Biochemist: What is the target?

Structural biologist: A Paenibacillus protein containing an endospore appendage core domain. The site is mostly β-strand, covering target residues 23 to 35, 42 to 50 and the C-terminal end.

Biochemist: These are the sequences, the binder being a 63-residue minibinder.

Target: MSGCSCNKGSKDDCCFTCCKEEHMVQDKICSSFVIATGTAARTIFTSVGVDARNFFASGTITYGDGTGTISVQFLLGTTLSGPAILVDPGSTLSFTKTNFNSIQITAASATAETPAQGELCLTPRYRV

Starting binder: NEIPEKTIREFEKDGYRIRLIEYKFKIDEKGSYLIARIYIIFKKDKKTGEITIELYLIKEYKN

Predicted starting complex, target first:
């Protein structure tokens, strides 16, 4: 259920605004990642100034070369947005997510000699 | 639904690669419009080479 409440005895702006999207924009973003240490989570994406209620993205995280699994975590600020998702080398995570503004990867088995390498592609969609 | 004017520019600033996507939406027939600017910043850590994507949305209404 949307967060909009249509109170017929009040101003019409809330109901019309919530039930009628004004503009939706999107663009596809792809970038590689290389993670050479396993001791800390690595932020590969963050957004600033975007209302998470008006933001969602679909995309993929492809884990190419590396040793061991990687753990993908979506966050909203410092709060975890859903569970961490494990991805094996050679595998691709496909996602459609809302309620997040950053993506972190932990590659616990990564070293400089055997880094975890892959690619993030996402298509963010947001209302303007 | 009107089709917005869309432009895409790429440039560097402070060593970071930046993609600026600009949409211009006409709001009314009197010439008011909304400009939505999306800055996608590919920040590269000079020590590690690791890239973080930062996305900023800035809106401006004009008459």
């Amino acid at each position: 259920m949307s967060g909009c409440s249509c109170n017929k005895g009040s101003k019409d702006d809330c109901c019309f605004t919530c039930c009628k999207e004004e503009h939706m924009v999107q663009d596809k973003i792809c970038s590689s990642f290389v993670i050479a240490t396993g001791t800390a989570a690595r932020t590969i994406f963050t957004s600033v100034g975007v209302d998470a209620r008006n933001f969602f993205a679909s995309g993929t995280i492809t884990y190419g070369d590396g040793t061991g699994t990687i753990s993908v975590q979506f966050l909203l600020g410092t709060t975890l947005s859903g569970p961490a998702i494990l991805v094996d080398p050679g595998s691709t995570l496909s996602f459609t997510k809302t309620n997040f503004n950053s993506i972190q990867i932990t590659a616990a088995s990564a070293t400089a000699e055997t880094p975890a390498q892959g690619e993030l592609c996402l298509t963010p969609r947001y209302r303007v | 639904n009107e089709i917005p004017e869309k432009t895409i520019r790429e440039f560097e600033k402070d060593g970071y690669r930046i993609r600026l996507i600009e949409y211009k939406f006409k709001i009314d027939e009197k010439g008011s419009y909304l400009i939505a600017r999306i800055y996608i910043i590919f920040k590269k850590d000079k020590k590690t080479g690791e890239i973080t994507i930062e996305l900023y949305l800035i809106k401006e209404y004009k008459n």

How do they meet?

Structural biologist: The binder's fourth strand pairs with the target's Ile44 to Val48 through backbone hydrogen bonds, while its second and third strands cover the target's Val25, Ile29, Tyr126 and Val128. All structures and binding outcomes here are computed, and none has been measured.

Biochemist: Is binding preserved, improved or reduced by mutating the binder's Tyr23 to Thr and Ile51 to Met?

Structural biologist: Reduced, by prediction, with no reliable pose. Tyr23 lies against the target's Val25 and hydrogen-bonds to its Gln26 backbone, a reach that threonine probably lacks. Ile51 only grazes the target, but its mutation may contribute too.

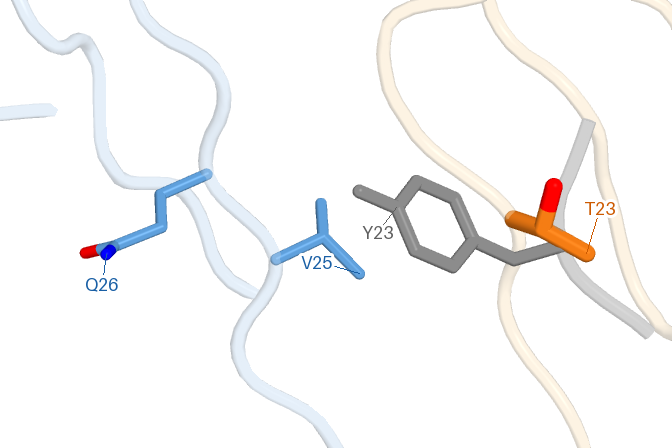
Tyr23 to Thr, overlaid on the earlier pose, by the target's Val25 and Gln26, with the old side chain gray, the new orange and target residues blue. The close-ups each come from a single predicted structure, whose polar contacts are dashed; the discussion ignores those that don't recur across predictions.

Biochemist: What would you expect from Tyr23 to Phe with Lys59 to Gln?

Structural biologist: Likely weaker binding, and the placement is uncertain. Phenylalanine keeps the ring but lacks the hydroxyl needed to bond to the target's Gln26 backbone. Lys59 rests on the target's Val128, so either mutation could matter.

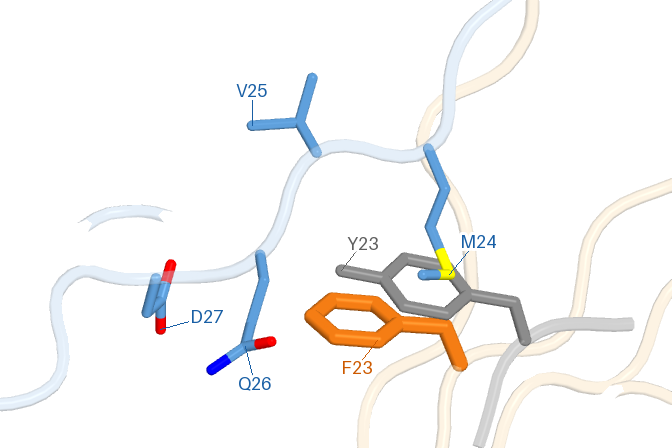
Tyr23 to Phe beside the target's Met24 to Asp27.

Biochemist: How does Arg19 to Met with Phe42 to Ile fare?

Structural biologist: Worse, as modelled, without a dependable pose. Methionine cannot replace arginine's hydrogen bond to the target's Lys28 backbone, and isoleucine may cover the target's Ile29 and Ser31 less well than the ring.

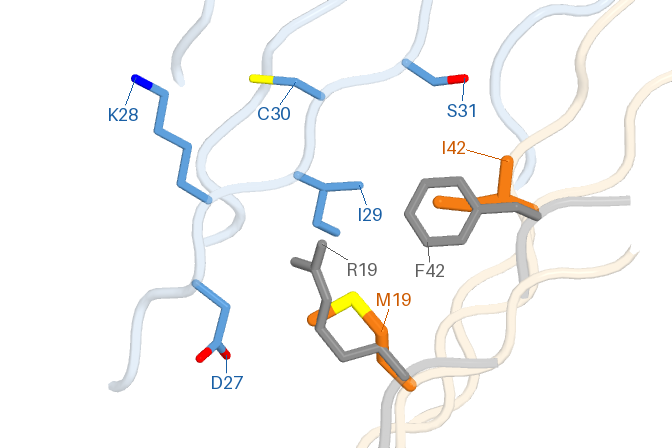
Phe42 to Ile and Arg19 to Met along the target's Asp27 to Ser31.

Biochemist: Is the mutant with Lys47 to Asp, Glu50 to Leu and Tyr56 to Ile predicted to bind better?

Structural biologist: Yes, and it becomes the running best. Position 50 trades a salt bridge with the target's Arg42 for packing against that residue and Phe33, a plausible home for leucine. Loop position 47 makes no lasting contact, and Ile56 only brushes the target's Val48. The binder's Leu57 leaves the target's Val128 but gains its Val50 and a backbone bond to Val48, extending the strand pairing. The three mutations share the credit.

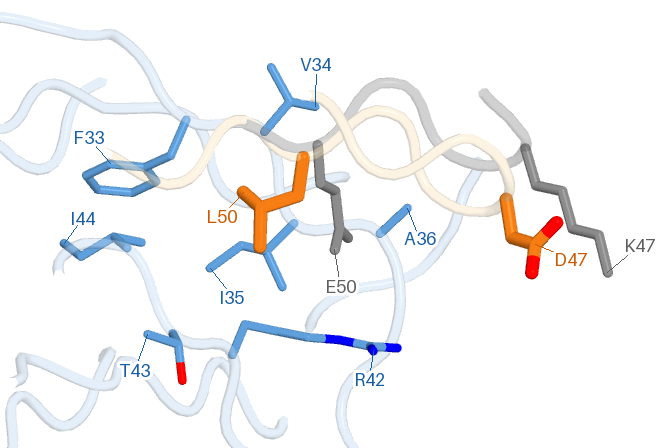
Glu50 to Leu and Lys47 to Asp near the target's Phe33 and Arg42.

Biochemist: What happens to binding with Leu34 to Val and Thr52 to Asp?

Structural biologist: The prediction drops sharply, with no trustworthy pose. Thr52 hydrogen-bonds to the target's Thr43 backbone and nestles against its residues 43 to 45, where a charge may be unwelcome. Valine also shortens a side chain that touches the target's Val128.

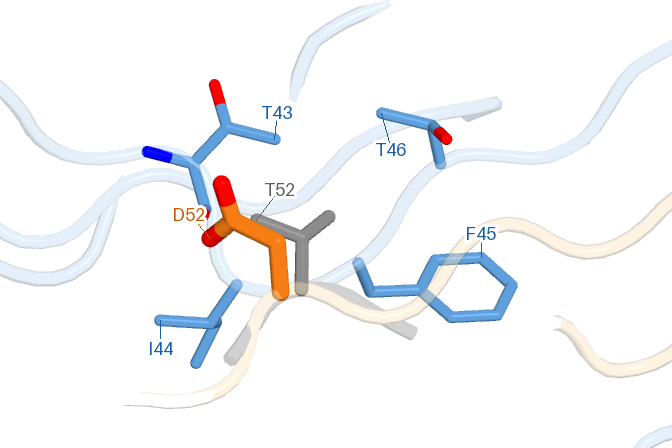
Thr52 to Asp, overlaid on the earlier pose, against the target's Thr43 to Thr46.

Biochemist: What should I expect from Ile21 to Gln and Glu29 to Thr?

Structural biologist: Probably much weaker binding, and no clear pose emerges. Neither residue consistently touches the target in the running best, so the contacts don't explain it.

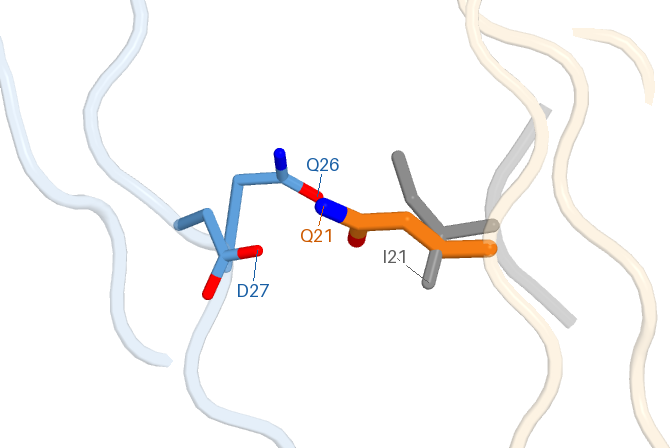
Ile21 to Gln, overlaid on the earlier pose, near the target's Gln26 and Asp27.

Biochemist: How does Tyr16 to Asn with Tyr23 to Arg compare with the running best?

Structural biologist: It fares better in the prediction, and both mutations carry forward. Tyr23 has by now shifted onto the target's Met24. Arginine regains the target's Val25 and Gln26 backbone and adds a salt bridge to Asp27. A long, positive hydrogen-bond donor seems to suit this spot, though Asn16, away from the interface, could help indirectly.

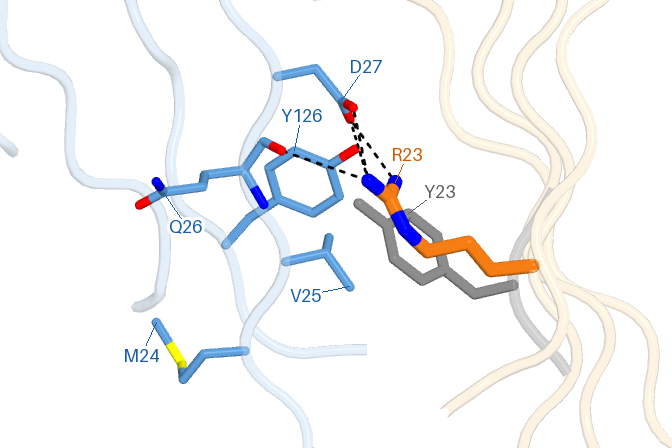
Tyr23 to Arg with the target's Val25, Gln26 and Asp27.

Biochemist: Is Lys6 to Tyr with Leu57 to Thr predicted to make the better binder?

Structural biologist: No, it is predicted worse, and sits differently. Lys6 gives up a salt bridge with the target's Asp27, and the tyrosine lies on the target's Lys20 and His23 instead. Thr57 loses leucine's backbone bond to the target's Val48 and its packing on Gly49, Val50 and Tyr126, perhaps freeing that end of the strand.

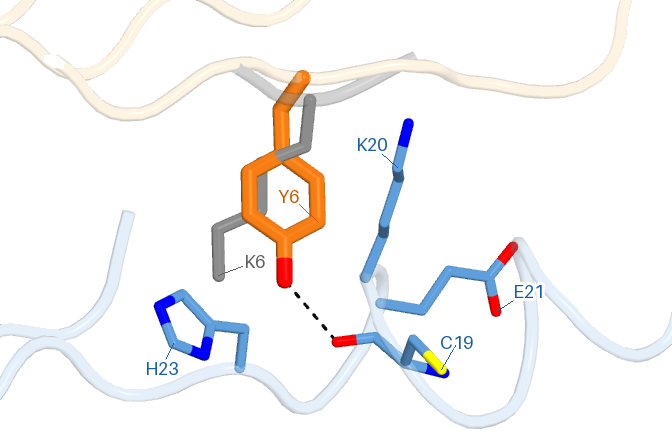
Lys6 to Tyr near the target's Lys20 and His23, with the old binder overlaid on the new pose.

Biochemist: Do Arg23 to Tyr, Phe25 to Tyr and Leu55 to Tyr preserve, improve or reduce binding?

Structural biologist: They roughly preserve it, by prediction, and the running best stands. Tyr23 keeps the bond to the target's Gln26 but loses the salt bridge. Tyr25 hydrogen-bonds to the target's His23 while leaving its Val25 and Val128. Tyr55 holds the strand pairing and additionally reaches the target's Ile29 and Phe55. Gains and losses may cancel.

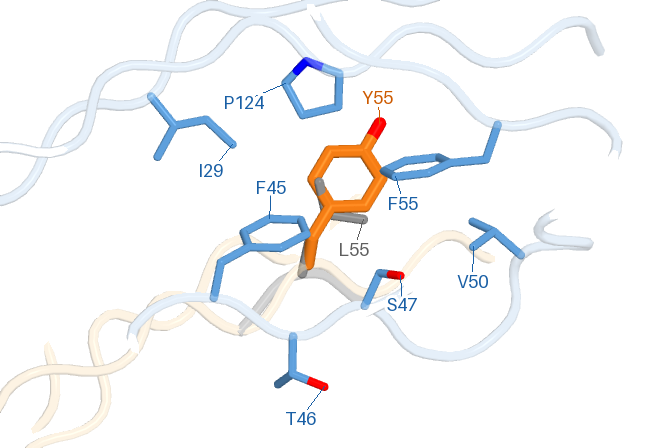
Leu55 to Tyr among the target's Ile29, Phe45, Phe55 and Pro124.

Biochemist: What would you expect of Leu50 to Glu, Leu55 to Ile and Leu57 to Ile?

Structural biologist: Far weaker binding, most likely, with no convincing pose. Leu55 and Leu57 pair with the target's strand while their side chains reach its Phe45, Pro124 and Tyr126. Isoleucine branches closer to the backbone and may fit poorly. Glu50 reverses an earlier mutation, so blame cannot be assigned to one position.

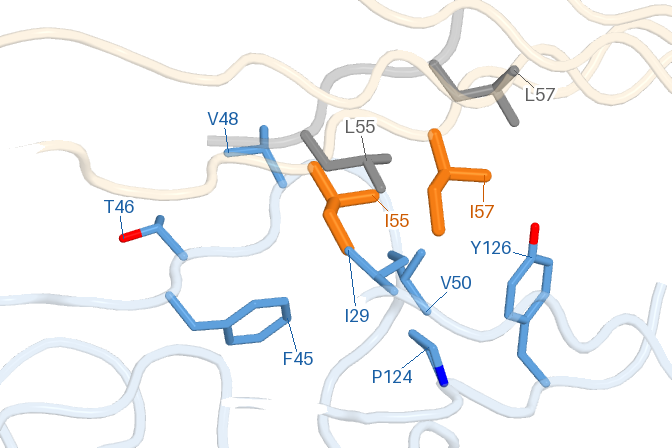
Leu55 to Ile and Leu57 to Ile by the target's Phe45, Val48, Pro124 and Tyr126.

Biochemist: How does the mutant with Ile51 to Asp, Glu54 to Gly and Ile56 to Leu fare?

Structural biologist: Much worse, computationally, though the contacts change modestly. Position 51 still only skims the target, Leu56 still meets the target's Val48, and Gly54 nearly loses the target's Thr46. Glycine and aspartate are poor strand formers, so I suspect they loosen the binder's pairing strand.

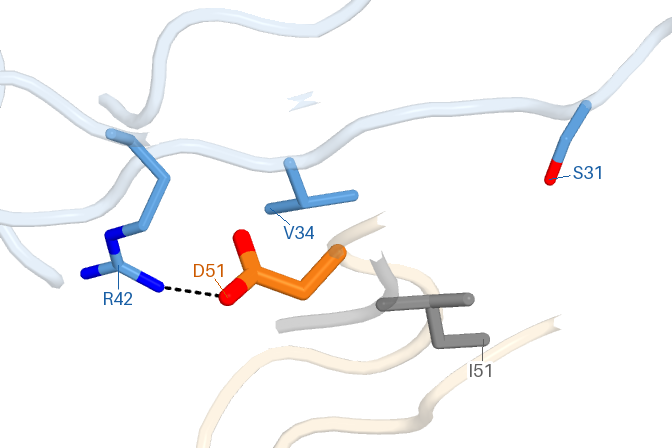
Ile51 to Asp near the target's Ser31, Val34 and Arg42.

Biochemist: Is Asn1 to Asp with Thr52 to Ile predicted to be an improvement?

Structural biologist: No, predicted worse. Residue 1 stays clear of the target. Ile52 still touches the target's Thr43 but loses the bond to its backbone and the contacts with Ile44 and Phe45. Taken with the aspartate mutant, this suggests the position favors a small, neutral side chain with a hydroxyl.

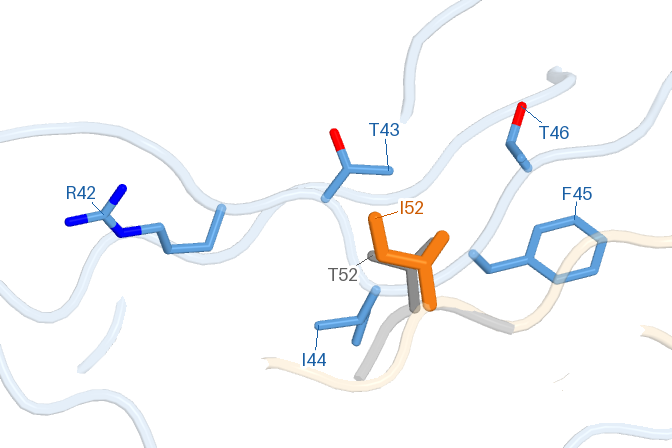
Thr52 to Ile beside the target's Arg42 to Thr46.

Biochemist: How does binding respond to Ile40 to Phe and Ile53 to Glu?

Structural biologist: It is greatly reduced in the model, and the pose changes. Both isoleucines sit on the target's Ile29, and Ile53 also on its Ser31 and Phe45. Glu53 slides into Leu55's former place, pairing with the target's Thr46 and Val48, while Phe40 moves to the target's Pro124 and Arg125. The largely nonpolar patch may reject the charge, the bulkier ring, or both.

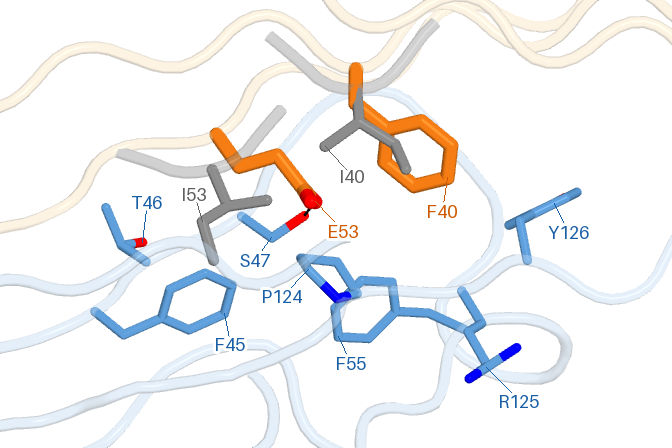
Ile53 to Glu and Ile40 to Phe near the target's Phe45, Ser47 and Pro124, with the old binder overlaid on the new pose.

Biochemist: And your expectation for Ile53 to Asn with Leu55 to Ile?

Structural biologist: Expect much weaker binding. The strand slips the other way: Ile55 takes over Ile53's backbone bonds to the target's Ile44 and Thr46, and Asn53 pairs with the target's Ser32. That patch appears to prefer a hydrophobic residue, even at the cost of a shifted register.

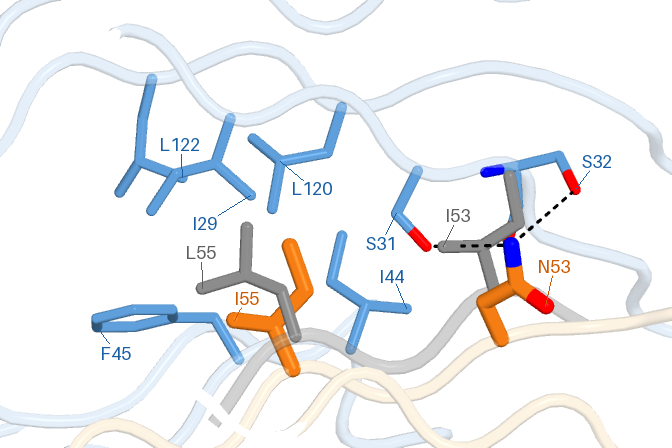
Leu55 to Ile and Ile53 to Asn around the target's Ser31, Ile44 and Phe45, with the old binder overlaid on the new pose.

Biochemist: How does Phe25 to His with Ile53 to Leu measure up?

Structural biologist: It is predicted to fare worse. Leu53 keeps isoleucine's contacts, although the binder's Phe42 loses the target's Ile29. His25 exchanges the target's His23, Val25 and Val128 for Met24 alone. The smaller, more polar ring may be the main cost, but it is not tested separately.

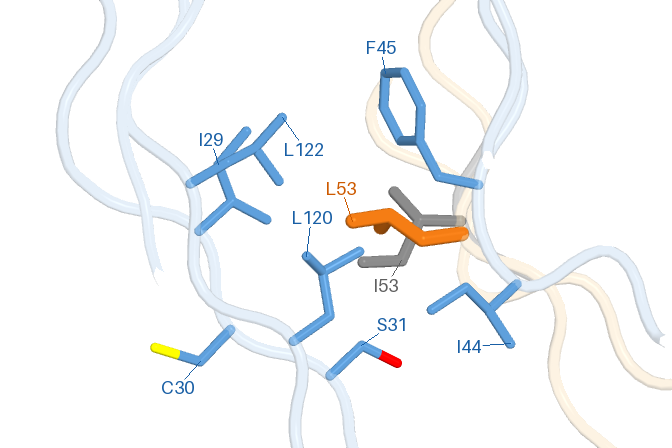
Ile53 to Leu among the target's Ile29, Ser31 and Phe45.

Biochemist: Is Leu50 to Glu with Leu55 to Lys predicted to bind better?

Structural biologist: No, far worse, and in another pose. Lys55 loses both the strand pairing and the packing on the target's Phe45, Ser47 and Pro124. Glu50 moves from the target's Arg42 to its Thr43, Ile44 and Thr46. Since the starting design accommodates Glu50, I suspect the charge at 55 more.

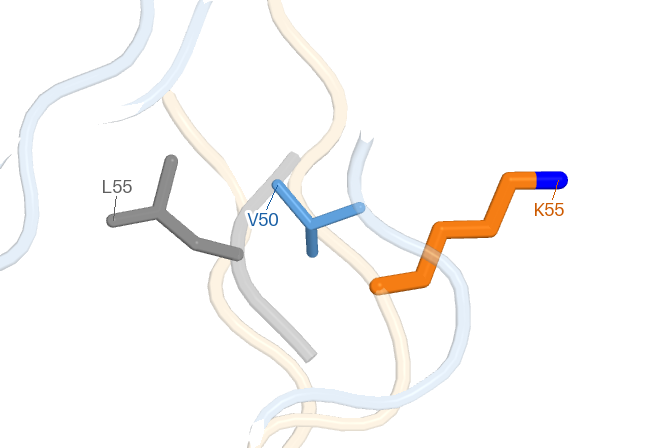
Leu55 to Lys near the target's Val50, with the old binder overlaid on the new pose.

Biochemist: Is binding preserved, improved or reduced with Arg9 to Lys and Ile38 to Thr?

Structural biologist: Greatly improved, by prediction, and both are kept. Ile38 simply leans on the target's Tyr126, whereas threonine hydrogen-bonds to it while retaining a branched shape suited to a strand. The binder's Arg19 also regains the target's Lys28 backbone, though contacts from Thr52 to the target's Phe45 and from Glu54 to its Thr46 fade. Position 9 has no persistent contact, so Thr38 is the likelier cause.

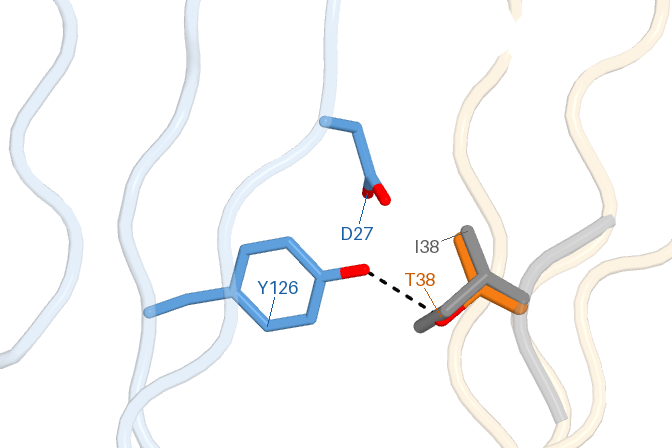
Ile38 to Thr with the target's Asp27 and Tyr126.

Biochemist: Which design is best overall?

Structural biologist: That one, predicted to bind far better than the start, with a confidently modelled interface. It carries Lys9, Asn16, Arg23, Thr38, Asp47, Leu50 and Ile56.

Final binder: NEIPEKTIKEFEKDGNRIRLIERKFKIDEKGSYLIARTYIIFKKDKDTGLITIELILIKEYKN

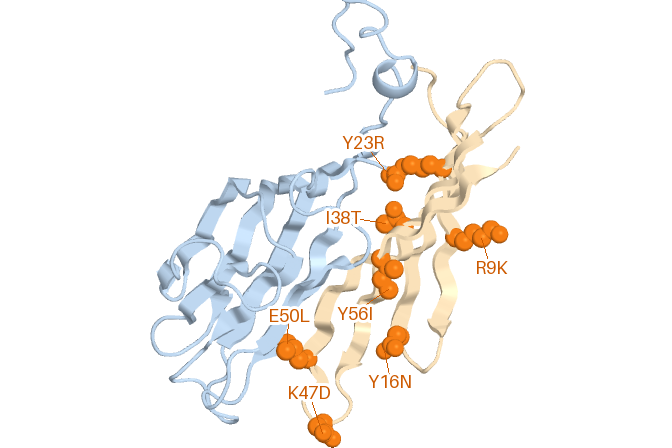
The final complex, with the target pale blue, the binder pale orange and side chains that differ from the start as orange spheres.

Biochemist: So what does this target want from a binder?

Structural biologist: The predictions favor a well-formed strand paired with the target's Ile44, Thr46 and Val48, anchored by hydrophobic side chains at binder positions 53, 55 and 57. Isoleucine, leucine and leucine do best there, and tyrosine appears tolerated at 55. Around them, Ile40 and Phe42 cover the target's Ile29, Leu50 meets its Phe33, and Phe25 and Leu34 meet its Val128.

They also favor well-placed polar partners: Thr38 for the target's Tyr126, Thr52 for its Thr43 backbone, Arg19 for its Lys28 backbone, and Arg23 for its Gln26 backbone and Asp27.

Most mutations come in groups, so individual preferences are inferences. On that basis, avoid charged or strongly polar residues at 53 and 55, isoleucine at 55, glycine within the pairing strand, and losing the hydrogen-bonding side chains at 23 and 52.